# A minibinder at the surface of a nucleotidyltransferase

Let's begin with the surface our binder covers. It combines hydrophobic side chains from helices and loops, a cluster of charged residues, and a loop with exposed backbone. It belongs to our target, a nucleotidyltransferase family protein from Gemmatimonadota.

Here is the target: MIAGLLLASGASRRFGSNKLVAPLGDRPVVRWSAEALASAVDETWIVVSAQSTDVRAALDGLAVRWVENPAAHEGMASSIRAGVAALSSDAEAVVITLGDQPTIDREVIHRVVSAWRRARAGRHAVVSAYADGRGHPVLFGAELFPALQRLEGDRGARELLVSLGEAVAVLDVAGDRPADVDTPEALAALARIVARIR

And here is the starting minibinder, 86 residues long: SPDVDVDKLSLNATLFLLRIAVGDLVESEEELDRLLREYRERWVRAKGAGDRAAFRRLKEDFLDALQRASGGGSLDAVEDFFRRYA

Backbone model:
């Protein structure tokens, strides 16, 4: 069983409002991200802050499971810890994606799972390498769940991945990383294109 | 498109926008996923080879495949997308 973990608790409030629930076409930003992940894994877990009414409403009708992380303000590591601790005991791996990356390609999610299943012994993680750097999706085998539960700081799993060296399989993905909606201007620009084509 | 440089649309953004442009023209999500997977694969090969003609054929072949999958629905949104953003 492959679990998916969508990080939706640490979205910066620099946006002035919750960017995860901002409209993008006919759906909130986070719904695009969640649907892509849910289509490619067996169980989908959404990590949210304690004040999560708007994100829960955005994902209404999706078959997802919830993790509340009251420590979300501490950074991404706390959300990864909380999410991994909640996974079903039969999870063989976890795929981690971000709630603010609505353009993530579900095909790339399938490819990281397939790469992990085909990896030779000693490969414990898969990272997606794009033309502009490494990004999501990232997959961790269950043997790494204890290490994920010890993560600290605000850098997520980056230092763990560096320390694993050759135990990380690198999936070469063409194109740039999934578009982040980091600013109101970037979101508005993408939303205008969506409105025009529909 | 005032705030997005159309020459800088990533492949992931392009595939995302194509799915929206196709909309309900393809009823089967599995069939649409197959069409977009093939688009990504051919895009990658055309980019690696620097083959401009392959990019043009890719767009034409995608429209042809979409026409067959849609049962003859209008392709205006997808054609407009290619003209403006790809």

Every structure and outcome I describe is computed, so treat each as a plausible prediction that no experiment has checked. We compare each mutant with the parent, the best design so far. Changes are always in the binder.

## The charged residues

We start in binder helix 2 with p.Leu36Lys, which makes the predicted interaction much weaker than the parent's. Leucine has no lasting contact with the target, whereas lysine forms a salt bridge with target Asp105. But binder Asp33 also ends up near that aspartate, and their repulsion may contribute to the loss. A new salt bridge does not guarantee a better interface.

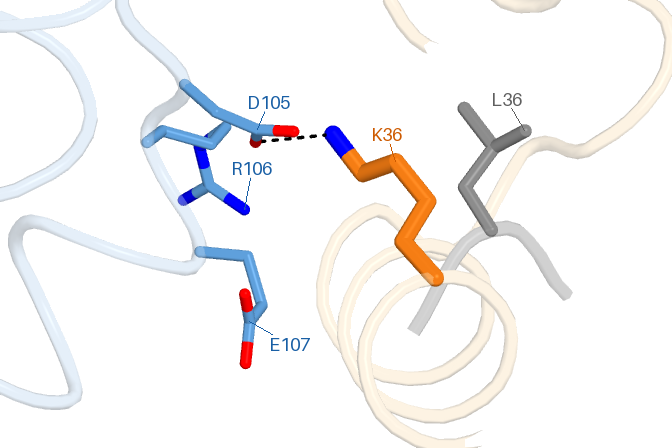
Here is p.Leu36Lys with target Asp105, Arg106 and Glu107, the old side chain in gray, the new in orange and target residues in blue. These views use one predicted model apiece and draw its polar contacts as dashes; the text goes by what most predictions agree on, which may be fewer bonds.

Set p.Arg84Asn, in helix 4, against the parent, and the predicted advantage goes to the mutant. Arginine lies against target Arg196, putting two positive charges together, while the neutral asparagine only grazes it. Relief of that repulsion is the likely explanation. This mutant becomes the parent.

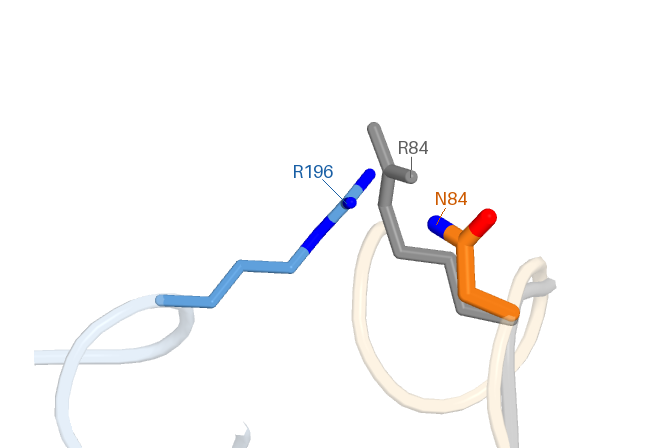
We see p.Arg84Asn beside target Arg196.

## The loops and the helix bearing Ile197

Next we model p.Asn12Ser, in helix 1, and it appears to leave binding about the same. Asparagine rests against target Thr103, and serine makes a hydrogen bond to it. Meanwhile, binder Arg40 loses its packing against target Asp105, so gain and loss may cancel. We keep the parent.

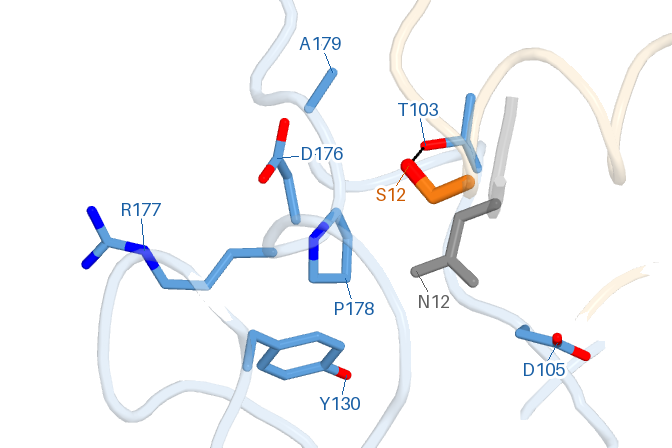
This is p.Asn12Ser near target Thr103 and Asp176 through Ala179.

Relative to the parent, p.Phe81Glu in helix 4 makes the computed interaction far weaker. The phenylalanine ring lies against target Ile197, but with glutamate the binder cannot be placed reliably. Presumably a carboxylate is a poor partner for this hydrophobic spot, and we drop it.

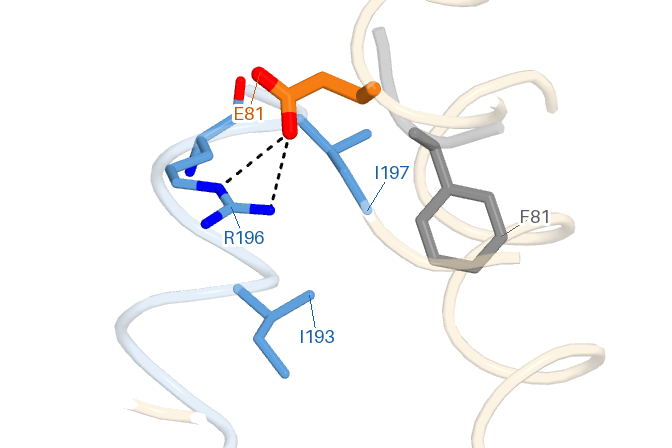
Target Ile193, Arg196 and Ile197 accompany p.Phe81Glu.

With p.Ala77Asp in the same helix, the parent holds a large advantage in predicted binding. Both side chains touch target Ile197, so the contact survives while its chemistry changes. Aspartate probably pays for shedding water beside a partner that cannot offset its charge.

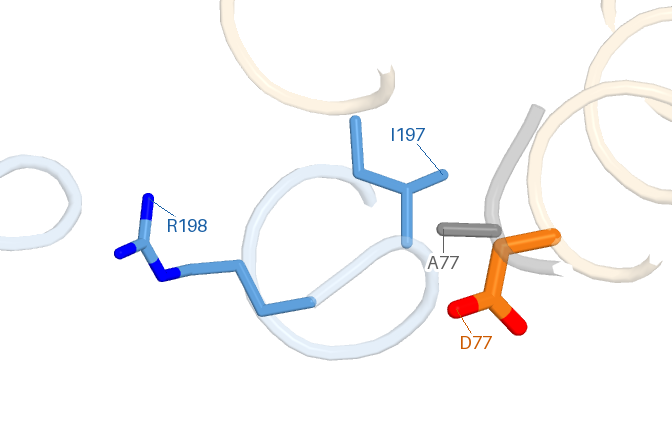
Here p.Ala77Asp appears with target Ile197 and Arg198.

Back in helix 1, we model p.Ala13His, and it appears to impair binding. Alanine just brushes target Thr103, while histidine reaches target Ala179. The ring may be an awkward fit, though the contacts alone don't explain the loss. Alanine stays.

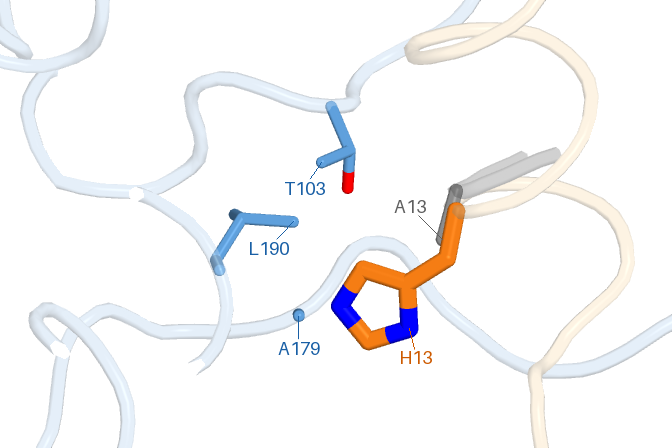
This view shows p.Ala13His among target Thr103, Ala179 and Leu190.

Together, p.Ile20Thr in helix 1 and p.Arg40Ala in helix 2 make the predicted interaction much weaker than the parent's. In the parent, Ile20 nestles against target Trp32, Val194, Ile197 and Arg198. Binder Arg40 forms a salt bridge with target Asp105, although it also sits near the like charge of target Arg111. The mutant has no dependable placement. Losing either hydrophobic surface or the charge pair could matter, and we cannot separate them.

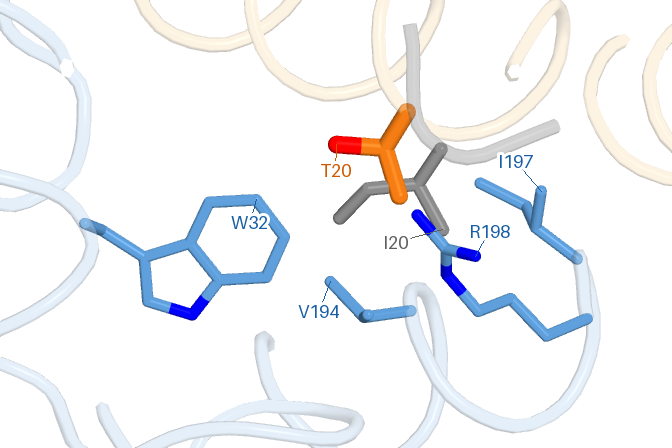
We see p.Ile20Thr with target Trp32, Val194, Ile197 and Arg198.

For p.Leu17Ile in helix 1 versus the parent, predicted binding is a tie. Leucine touches target Leu190, Ile193 and Ile197, and isoleucine keeps those partners and adds Val194. The side chains match in size and greasiness, which may be why so little happens. The parent stands.

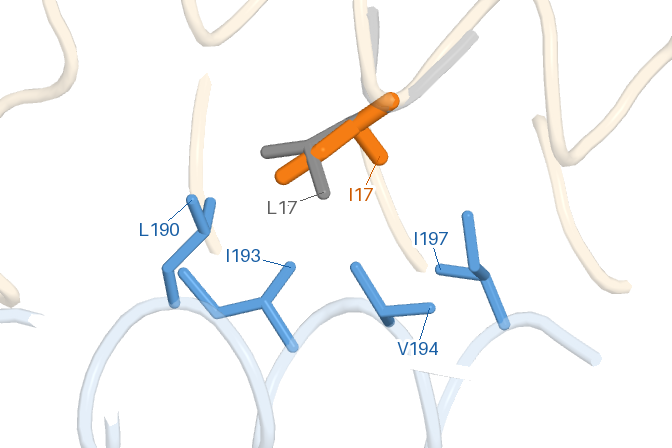
Here p.Leu17Ile faces target Leu190, Ile193, Val194 and Ile197.

Now we model p.Leu17Ala, and it appears to enhance binding. Alanine gives up leucine's packing and only skims target Ile193 and Ile197. But look elsewhere: binder Asn12 gains a hydrogen bond to the backbone of target Arg177, binder Phe16 reaches target Val194, and binder Arg19 forms a salt bridge with target Asp105.

There are costs, as binder Arg40 stops packing against target Asp105 and binder Asp80 loses its salt bridge with target Arg196. My inference is that a smaller side chain lets the helix settle in a way neither leucine nor isoleucine allows. We carry alanine forward.

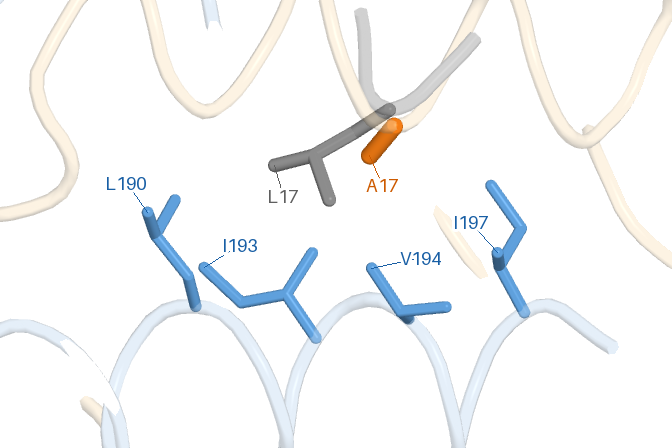
This is p.Leu17Ala opposite target Leu190, Ile193, Val194 and Ile197.

## The loop from Val173 to Ala179

Relative to this parent, p.Val44Ile in helix 2 makes the modelled interaction weaker. Either residue meets target Ala174. However, binder Ser10 and Leu11 gain hydrogen bonds to target Asp176, while binder Asn12 loses its bonds to the loop backbone and binder Phe16 leaves target Val194. The added bulk may shift the binder into a poorer fit, and we keep valine.

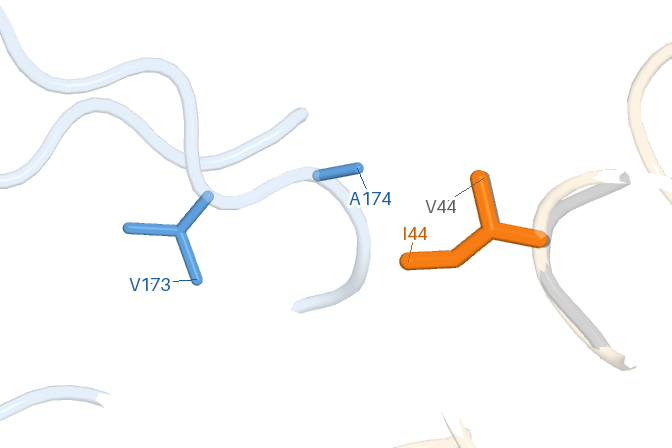
Here is p.Val44Ile with target Val173 and Ala174, the old binder laid onto the new pose.

Compare p.Asn12Arg with the parent, and the prediction favors the parent by a wide margin. Asparagine makes hydrogen bonds to the backbone of target Asp176 and Arg177. Arginine trades them for a salt bridge with Asp176 and packing against target Pro178 and Ala179. Its length probably suits close backbone bonding poorly.

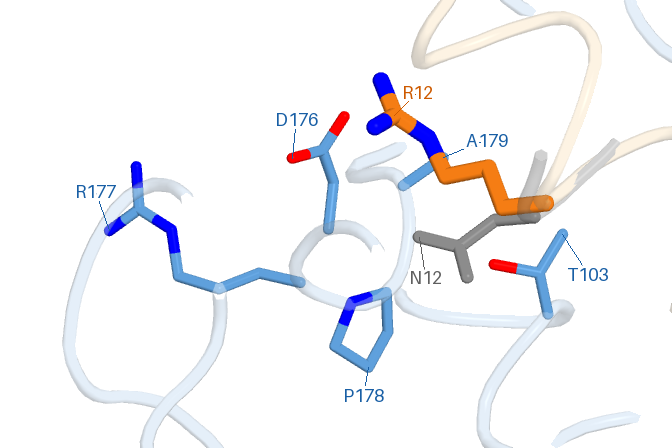
Target Thr103 and Asp176 through Ala179 are drawn around p.Asn12Arg.

We then model p.Asn12Ser together with p.Glu60Gln, and the pair appears to enhance binding. At binder position 12, the hydrogen bonds move from the backbone of target Asp176 and Arg177 to that of Arg177 and Ala179. Binder Phe16 also picks up target Leu190. Binder position 60, in helix 3, has no persistent target contact before or after.

It is tempting to credit serine, but alone it gives a tie in an earlier parent, and neither change is isolated in this one. Both go forward.

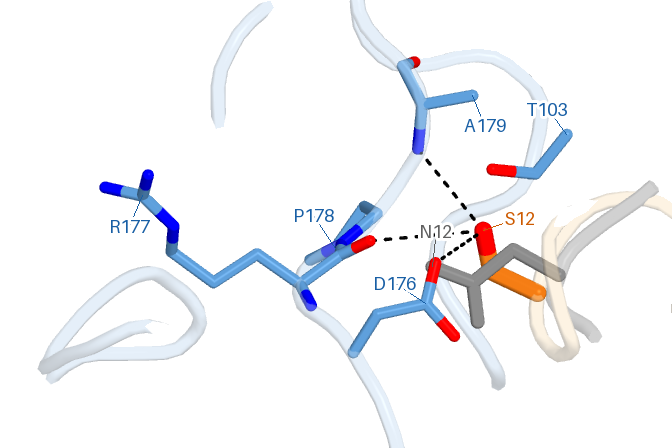
We see p.Asn12Ser alongside target Thr103 and Asp176 through Ala179.

## The pocket around Trp32 and its surroundings

Relative to the parent, p.Asp3Lys with p.Phe16Ser makes the expected interaction far weaker. Binder Asp3, in a loop, hardly reaches target Arg196, while Phe16 in helix 1 sits among target Leu24, Trp32, Pro102, Thr103, Leu190 and Val194. No trustworthy arrangement emerges for the mutant. I suspect the missing ring, but the charge reversal could contribute.

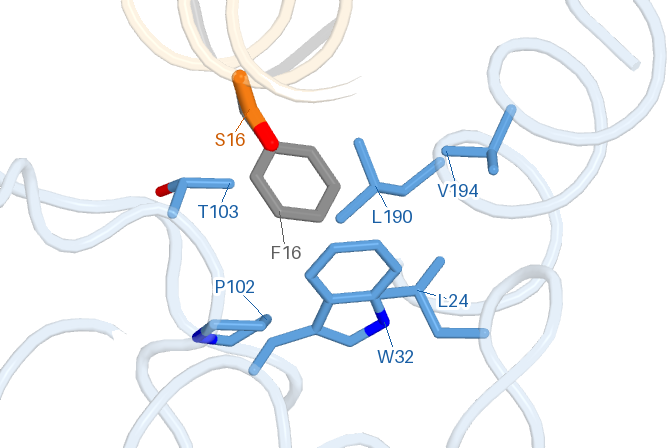
This is p.Phe16Ser, laid onto the earlier design's pose, with target Leu24, Trp32, Pro102, Thr103, Leu190 and Val194.

Put p.Leu9Met with p.Phe16Gly against the parent, and the parent is far ahead in predicted binding. Binder Leu9, in a loop, leans on target Ile193, and Phe16 occupies its pocket. Where the mutant sits is uncertain. Glycine removes the ring and may loosen the helix, but again a second change prevents us from assigning blame.

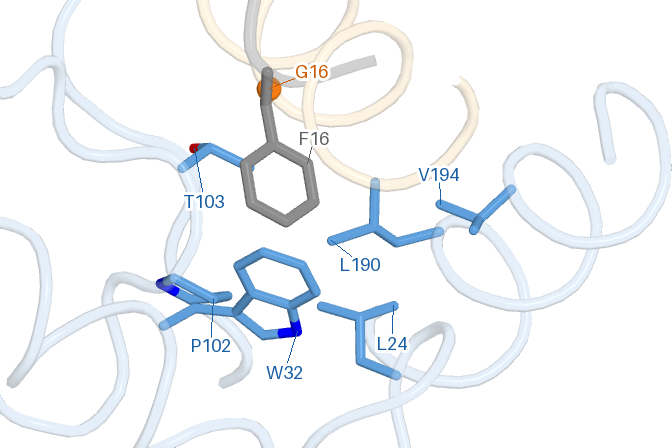
Here p.Phe16Gly appears with target residues including Leu24, Trp32 and Val194.

When we model p.Glu30Asp in helix 2, binding appears essentially unaffected. Glutamate has no regular partner on the target, and aspartate makes only glancing contact with target Arg106. Keeping the same charge at the periphery probably alters little, and the parent remains.

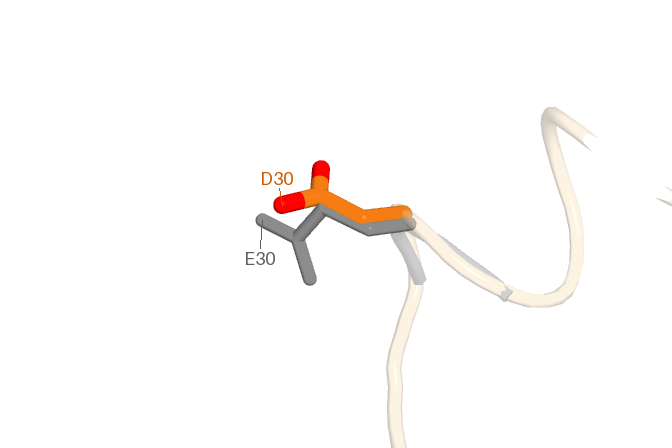
This view shows p.Glu30Asp, with no target residue close enough to draw.

## The whole interface

Our best design carries p.Asn12Ser, p.Leu17Ala, p.Glu60Gln and p.Arg84Asn. It is predicted to bind far better than the start, and its interface is modelled with confidence.

Its sequence is: SPDVDVDKLSLSATLFALRIAVGDLVESEEELDRLLREYRERWVRAKGAGDRAAFRRLKQDFLDALQRASGGGSLDAVEDFFRNYA

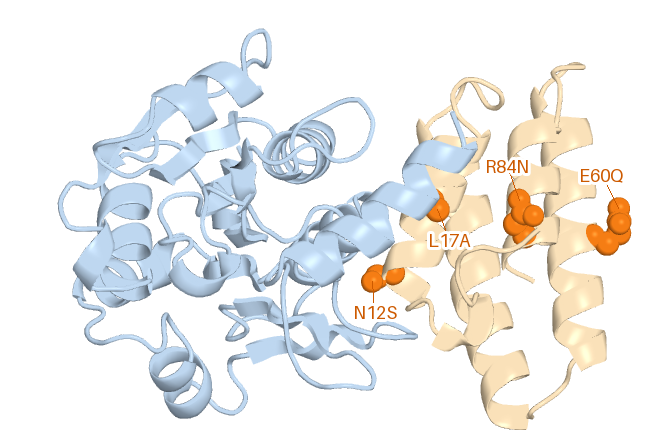
The final complex has the target in pale blue and the binder in pale orange, with side chains that differ from the start as orange spheres.

So what does this target want? The predictions favor a hydrophobic center, with binder Phe16 and Ile20 against target Trp32 and Val194, although our evidence for both comes from contacts and paired changes. Along the target helix bearing Ile193 and Ile197, they favor nonpolar residues at binder positions 77 and 81, and alanine over leucine at 17.

At the target loop, they favor a short hydrogen-bonding side chain at binder position 12 and valine over isoleucine at 44. The best design also pairs charges: binder Arg19 and Arg40 with target Asp105, binder Glu29 and Asp33 with target Arg106, and binder Arg37 with target Glu107.

In the binder, the predictions advise against acids at 77 and 81, added bulk at 12, 13 and 44, lysine at 36, and arginine at 84, where a neutral side chain better suits target Arg196.